# Design review: an antibody Fv against a DUF4327 protein

The target was a DUF4327 domain-containing protein from the cyanobacterium Halomicronema hongdechloris. The site spanned helices and loops, where acidic side chains lay among aromatic and small nonpolar ones.

Target sequence: MQDTMTNQQVAHPMMKFQRQVQSLVNSKVVKSHDPLWKIALLFGNDWAYWRRELEEFDFTTQDPIEELLAVESWEE

Starting Fv: VH: EVQLQQSGAELVKPGASVKLSCTASGFSITRSKLHWVKQRPEQGLEWIGRIFVQVGITKYDPKFQGKATITADTSSNAAYLQLSSLTSEDTAVYFCARERNALAYWGQGTLVTVSS VL: DIVLTQSPASLAVSLGQRATISCRASESAFDDEDYLLHWYQQKPGQPPKLLIYRVSNRASGIPTRFSGSGSRTDFTLTINPVEADDVATYYCQQEYLYLWAFGGGTKLEIK

This is the structural model for those sequences.
């Protein structure tokens, strides 16, 4: 497997969001069974953007955080 | 146009299992949430559960845990409801529905009759 | 867990008058923006049809004579004016976390 061809690819924004949310679970700020809306205040002004992105991928903010963390690919 | 086409009526014996299908057209189920809803004759609606196809995670109303199994197959663009250990209480119409905000798109329903 | 109590179980309303259907939830379900309470219409022999989502938003194609209101645990569907085509059973539904629950239904008739 060659690793050199990935250095110019930009990670999907949802991957970055997903990693941030994983970090919040790892640090026990939220629980994986909590609904997504519980992170809203933690993202402040950025939440409106991420809520819209979640909806584009058919999430609702009542979905548990664990479902966001289970996504393996964000591309169509 | 978004459509959900459900499989035909079933007449089954107590103790058996049945598997109902819900085939989507006009959208891919790959990122969809698909729900199943039960309605006994002359009764109200009961939520069974839903599958979030993209992540392969299913959630059930506790009353249907162990009774119902929801699956999906992206190659056939369909979701399935399997009901096990059938009794007369399982005689009902079963609907599939696609979630967009709420349950915005519904299949036509499948009647399951459990003969006693 | 989640219990939605609809009242009345049935009602008869004259054509042109107002019908009011109540739904009380055992738990409040608010995300960061909205209460997660929805309304459906079901005519005999048909699947349910979404009328109102998130308390007060009409689904596509739903006439303005259907409206929803409420907050926290008390919600109302109003049909004004009632028309003959509105003879149906009406259900409320709530999302609470990942679970969904329906109310028991309210049957509307024309008197």
């Amino acid at each position: 497997m060659q690793d050199t061809m990935t250095n110019q690819q930009v990670a999907h924004p949802m991957m970055k969001f997903q990693r941030q949310v994983q970090s919040l679970v790892n640090s026990k700020v939220v629980k994986s069974h909590d609904p997504l809306w519980k992170i809203a205040l933690l993202f402040g002004n950025d939440w409106a953007y991420w809520r819209r992105e979640l909806e584009e991928f058919d999430f609702t903010t009542q979905d548990p955080i664990e479902e966001l963390l289970a996504v393996e690919s964000w591309e169509e | 146009e978004v459509q959900l086409q459900q499989s035909g009526a079933e007449l089954v014996k107590p103790g058996a299992s049945v598997k109902l299908s819900c085939t989507a057209s006009g959208f891919s189920i790959t990122r969809s949430k698909l729900h199943w809803v039960k309605q006994r004759p002359e009764q109200g609606l009961e939520w069974i559960g839903r599958i979030f196809v993209q992540v392969g995670i299913t959630k059930y109303d506790p009353k249907f845990q162990g009774k119902a199994t929801i699956t999906a197959d992206t190659s056939s663009n369909a979701a399935y409801l399997q009901l096990s250990s059938l009794t007369s209480e399982d005689t009902a119409v079963y609907f599939c529905a696609r979630e967009r905000n709420a349950l915005a798109y519904w299949g036509q329903g499948t009647l399951v009759t459990v003969s006693s | 867990d989640i219990v939605l109590t609809q009242s009345p179980a049935s009602l008869a309303v004259s054509l042109g008058q107002r019908a009011t259907i109540s739904c009380r939830a055992s738990e409040s379900a608010f995300d960061d923006e909205d209460y997660l309470l929805h309304w459906y219409q079901q005519k005999p022999g048909q699947p349910p049809k979404l009328l109102i989502y998130r308390v007060s938003n009409r689904a596509s194609g739903i006439p303005t004579r259907f409206s929803g209101s409420g907050s926290r645990t008390d919600f109302t569907l109003t049909i004004n004016p009632v028309e003959a085509d509105d003879v149906a059973t009406y259900y409320c539904q709530q999302e609470y976390l990942y679970l969904w629950a329906f109310g028991g239904g309210t049957k509307l008739e024309i008197k």

HC and LC mark the binder's heavy and light chains, and residues with neither label belong to the target. Numbering is sequential along each chain. All structures and binding effects here were computed, and none is an experimental finding. Each step was compared with the parent, the best design up to that point.

## 1. LC D32G/Y98W

LC Asp32, in CDR-L1, formed a salt bridge with Arg51 and a hydrogen bond with Trp47, while LC Tyr98, in CDR-L3, rested on Pro64. With both swaps, the target was predicted to be held about as tightly. The glycine had no steady partner and the tryptophan only grazed Gln62, which suggested that the old contacts were dispensable. The parent stayed.

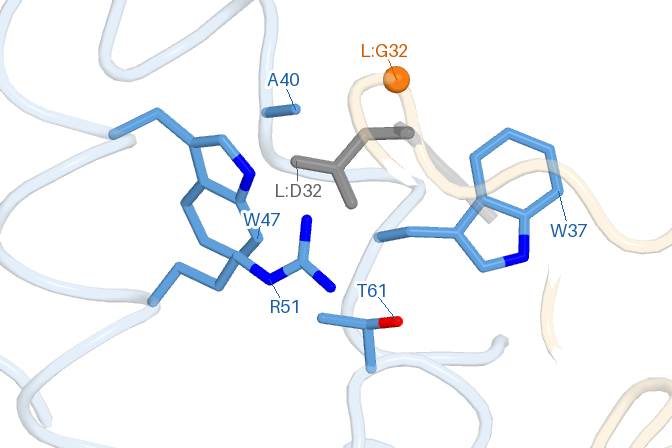
LC D32G near Trp47 and Arg51, with the old side chain gray, the new one orange and target residues blue. These views use one predicted model apiece and draw its polar contacts as dashes; the text counts only contacts that most of the models share.

## 2. HC F52L

HC Phe52, in CDR-H2, lay against Phe59 and Glu67. Recognition of the target was predicted to deteriorate with leucine, and the swap was dropped. Leucine reached the same residues, so the contacts alone did not explain the loss. A flat ring may have fitted there better than a branched chain.

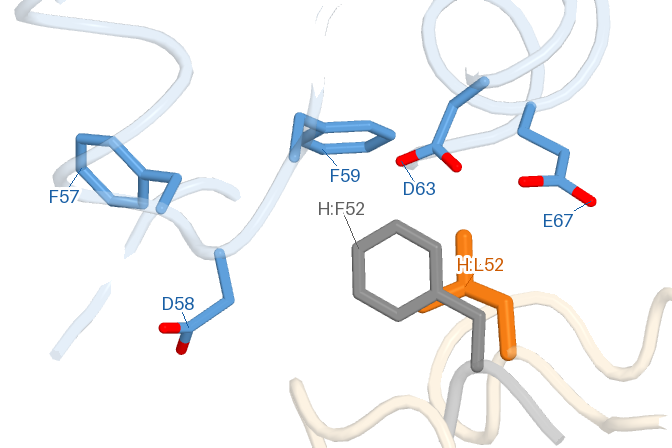
HC F52L beside Phe59, Asp63 and Glu67.

## 3. LC D31N/E95Q

LC Asp31, in CDR-L1, touched Trp37, paired with Arg51 and hydrogen-bonded to Thr61. LC Glu95, in CDR-L3, only brushed Thr60 and Gln62. Relative to the parent, the modelled interaction was stronger, and both swaps were carried forward.

The asparagine kept Trp37 and Thr61 but gave up Arg51, and both new amides settled against Gln62. Elsewhere, LC Asp32 gained a hydrogen bond to Thr61, while HC Arg100 lost its salt bridge to Asp58. Shedding negative charge near an acidic site may have helped, though neither swap was tested alone.

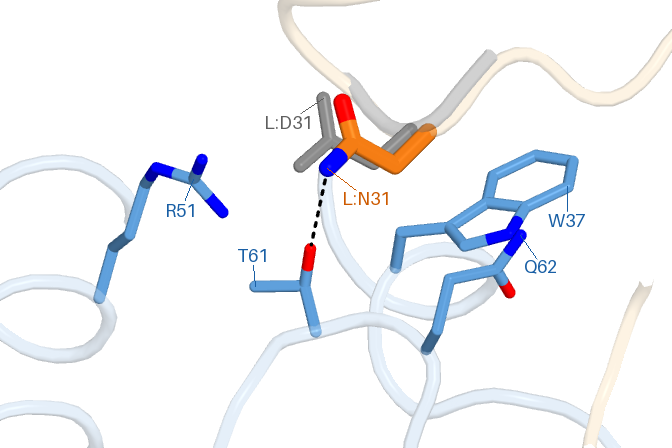
LC D31N among Trp37, Arg51, Thr61 and Gln62.

## 4. HC R31G

HC Arg31, in CDR-H1, hydrogen-bonded to the Glu56 backbone, lay along Phe57 and formed a salt bridge with Asp58. The computed call was that binding went down, so the arginine stayed. Glycine scarcely reached Phe57 and Asp58. HC Arg100 regained Asp58, but this apparently could not make up for the missing long, positive side chain.

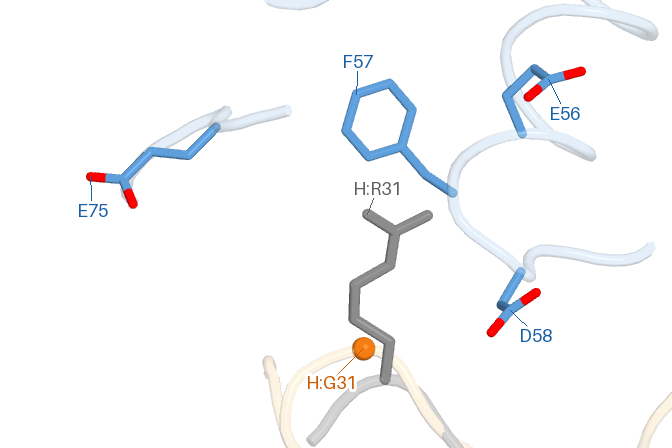
HC R31G next to Glu56, Phe57 and Asp58.

## 5. HC F52N / LC L97V

HC Phe52 contacted Phe59 and Glu67, and LC Leu97, in CDR-L3, sat against Pro35. With this pair, the target was expected to be held about equally well, and the parent was retained. Valine still met Pro35, while asparagine lost Phe59 but hydrogen-bonded to Glu67. That bond may have offset the loss of the ring, although the second swap blurred the comparison.

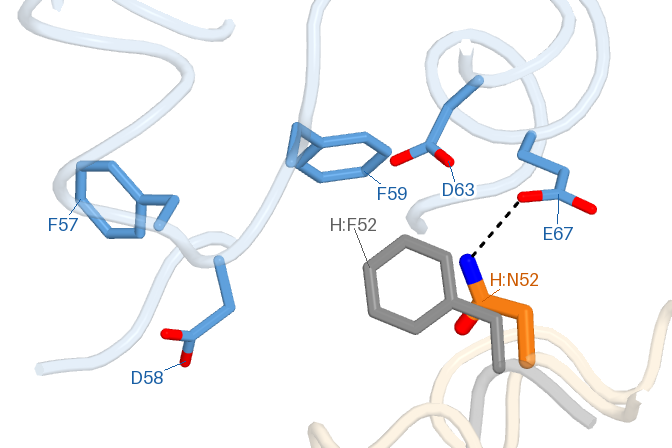
HC F52N with Phe59, Asp63 and Glu67.

## 6. HC R50I

HC Arg50, in CDR-H2, formed a salt bridge with Glu67. With isoleucine, predicted recognition deteriorated sharply, and the swap was discarded. The variant could not be placed reliably on the target, so its contacts were unknown. The likely cause was the loss of a positive charge able to reach the acidic patch.

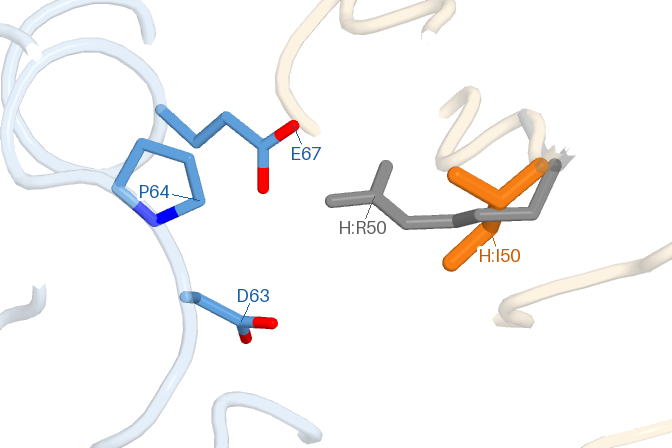
HC R50I laid onto the parent's pose, near Asp63, Pro64 and Glu67.

## 7. HC K33D/K59R

HC Lys33, in CDR-H1, paired with Asp63, and HC Lys59, in CDR-H2, with Glu66. Compared with the parent, the swaps made the computed interaction far weaker, and neither was kept. No trustworthy arrangement of the complex emerged. Repulsion between the new aspartate and Asp63 was a plausible cause, since the arginine preserved its position's charge, but the two effects were not separated.

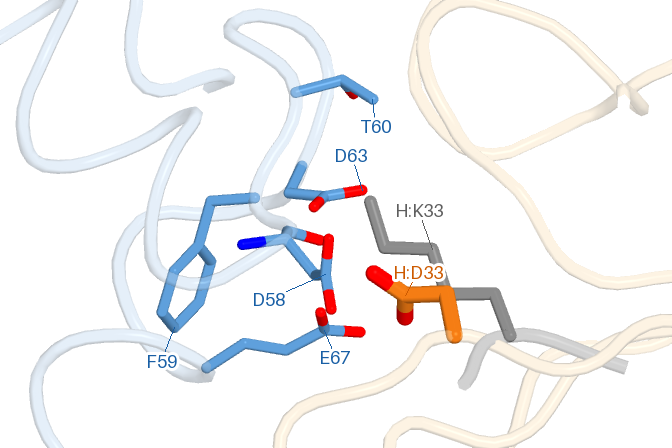
HC K33D with Asp58, Asp63 and Glu67.

## 8. HC Q54Y/V55Y

In CDR-H2, HC Gln54 hydrogen-bonded to the Phe57 backbone, and HC Val55 nestled against Glu67, Ala70 and Val71. The prediction put binding far down, and the parent stood.

HC Tyr54 only skimmed Glu75, while HC Tyr55 met Phe59 and Val71 and bonded to the Phe57 backbone. The latter ring may have been too large for the valine's niche, though either swap could have contributed.

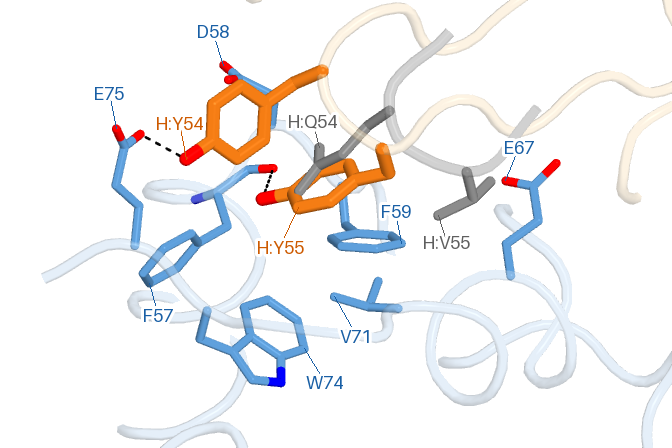
HC Q54Y/V55Y near Phe57, Phe59, Val71 and Glu75.

## 9. LC L36W/L97G

LC Leu36, in CDR-L1, touched Gln62, and LC Leu97 touched Pro35. With both replaced, the target was predicted to be held more tightly, and this variant became the parent.

Tryptophan covered Thr60 as well as Gln62. Glycine gave up Pro35, but its backbone hydrogen-bonded to Gln62, as did that of LC Gln95. A broader ring at one position and less bulk at the other may have seated this target loop better, but the credit belonged to the pair.

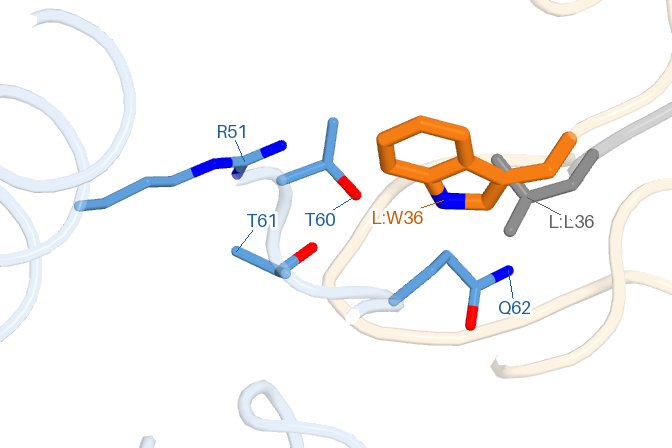
LC L36W beside Thr60, Thr61 and Gln62.

## 10. HC K59Y

HC Lys59 still formed its salt bridge with Glu66. Recognition was expected to continue essentially unaltered with tyrosine, so the lysine remained. Tyrosine hydrogen-bonded to His33 and Glu66 and leaned on Pro64, probably a fair exchange for the charge pair.

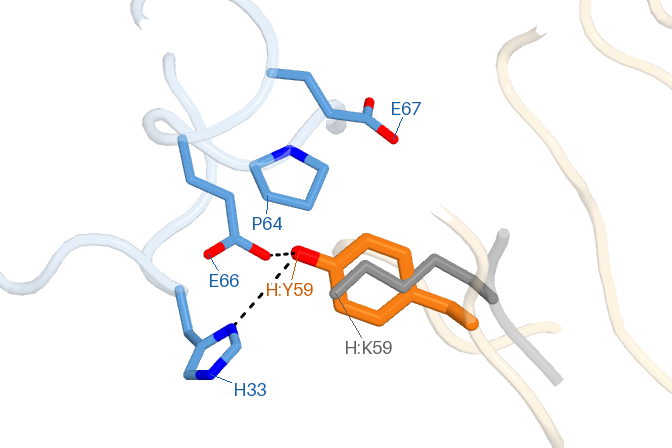
HC K59Y among His33, Pro64 and Glu66.

## 11. HC V55T

HC Val55 sat against Glu67, Ala70 and Val71, at the end of a target helix. Relative to the parent, threonine made the modelled interaction far weaker and was rejected. It touched the same residues, so the contacts did not account for so large a drop. Threonine has nearly valine's shape, and the cost may have come from burying a hydroxyl against nonpolar side chains.

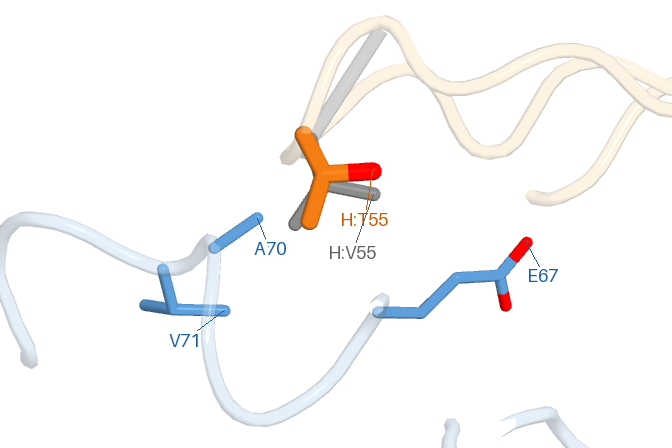
HC V55T facing Glu67, Ala70 and Val71.

## 12. HC F52H

HC Phe52 still lay against Phe59 and Glu67. The computed call for histidine was that binding went up, and the swap joined the parent. Histidine kept both contacts and added a hydrogen bond to Glu67. It appeared to combine the flat ring of phenylalanine with the polar bonding of asparagine, whereas leucine had offered neither.

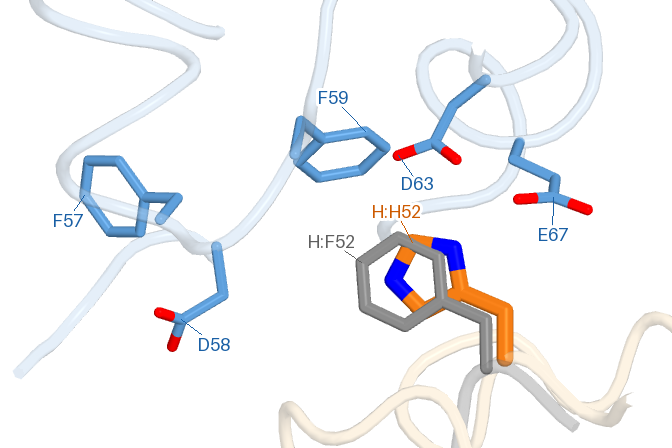
HC F52H beside Phe59, Asp63 and Glu67.

## 13. HC R50A / LC D32E

In this parent, HC Arg50 formed salt bridges with Asp63 and Glu67, while LC Asp32 touched Trp37 and hydrogen-bonded to Thr61. With these swaps, the target was predicted to be held far more weakly, and both were dropped.

Neither new residue found a stable partner, and HC Lys59 switched from Glu66 to Glu67. Step 6 pointed to the missing arginine as the likelier cause, without clearing the LC swap.

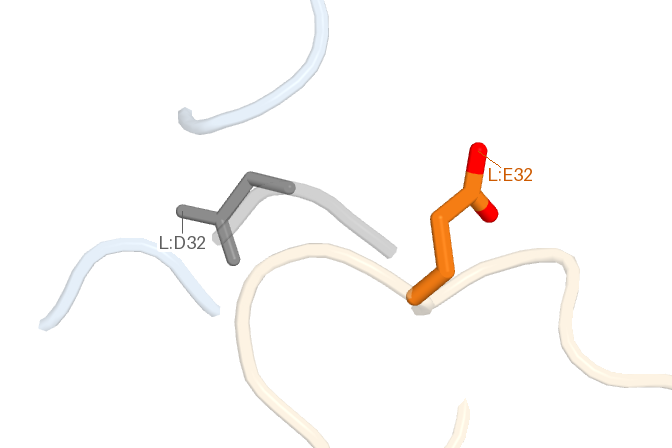
LC D32E, with the old binder laid onto the new pose and no target residue close enough to be drawn.

## 14. HC V55A

HC Val55 retained its contacts with Glu67, Ala70 and Val71. Modelled recognition deteriorated with alanine, and the valine stayed. Alanine reached only Glu67, presumably leaving the nonpolar patch uncovered. The loss was milder than with threonine in the previous parent, which suggested that a gap cost less here than a polar group.

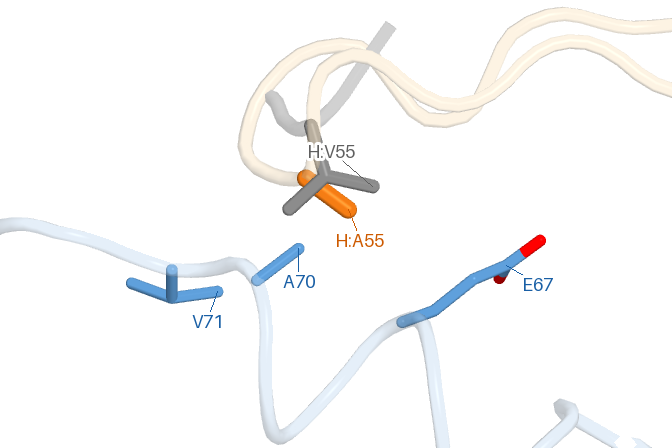
HC V55A near Glu67, Ala70 and Val71.

## 15. LC G97D

LC Gly97 hydrogen-bonded to Gln62 through its backbone. Aspartate left the predicted interaction neither clearly stronger nor weaker, and it was not adopted. It traded that bond for contact with Pro35, while HC Arg31 regained a salt bridge with Asp58. The position seemed able to accept quite different residues.

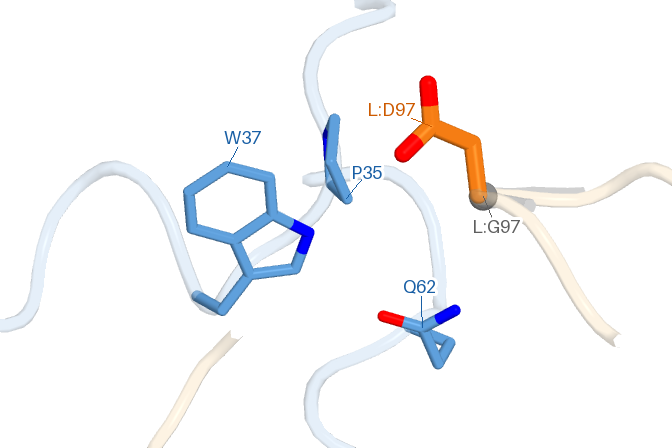
LC G97D with Pro35, Trp37 and Gln62.

## 16. LC E33Q

LC Glu33, in CDR-L1, formed a salt bridge with Arg51. The prediction for glutamine was that binding stayed roughly flat, and the parent was kept. Glutamine lay against Arg51 and hydrogen-bonded to it, while LC Asp34 took over the salt bridge, which probably cushioned the change.

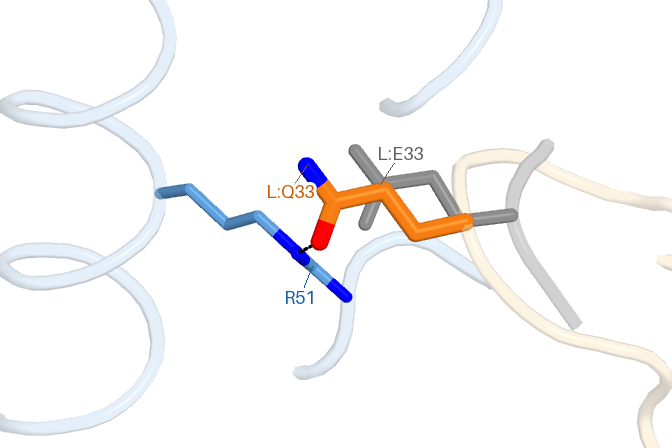
LC E33Q beside Arg51.

## The resulting design

The best design came from step 12 and carried HC F52H and LC D31N/L36W/E95Q/L97G. It was predicted to bind far better than the starting Fv, and its interface was modelled with confidence.

Final Fv: VH: EVQLQQSGAELVKPGASVKLSCTASGFSITRSKLHWVKQRPEQGLEWIGRIHVQVGITKYDPKFQGKATITADTSSNAAYLQLSSLTSEDTAVYFCARERNALAYWGQGTLVTVSS VL: DIVLTQSPASLAVSLGQRATISCRASESAFNDEDYWLHWYQQKPGQPPKLLIYRVSNRASGIPTRFSGSGSRTDFTLTINPVEADDVATYYCQQQYGYLWAFGGGTKLEIK

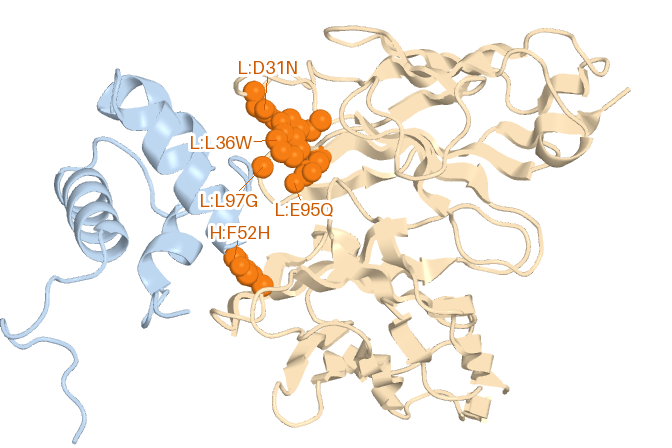
The whole final complex, with the target pale blue, the binder pale orange and side chains that differ from the start as orange spheres.

## What this target wants from a binder

The predictions favored positive HC side chains facing the acidic stretch from Glu56 to Glu67. HC Arg50, paired with Asp63 and Glu67, had the strongest support, followed by HC Arg31 against Phe57 and Asp58. HC Lys33 at Asp63 probably belonged with them, though it was changed only as part of a pair. Nearby, the models preferred a flat, hydrogen-bonding ring at HC 52 and a compact nonpolar side chain, valine, at HC 55.

On the LC, they favored close contact with the loop from Thr60 to Gln62, through neutral amides at LC 31 and 95 and through tryptophan at LC 36 combined with glycine at LC 97. HC 59 and LC 32, 33, 97 and 98 each accepted a replacement with little predicted change.

The changes to avoid, on these predictions, were removing either key arginine, placing leucine at HC 52, and making HC 55 smaller or polar. An acid at HC 33 and tyrosines at HC 54 and 55 also looked unfavorable, on the less direct evidence of paired swaps.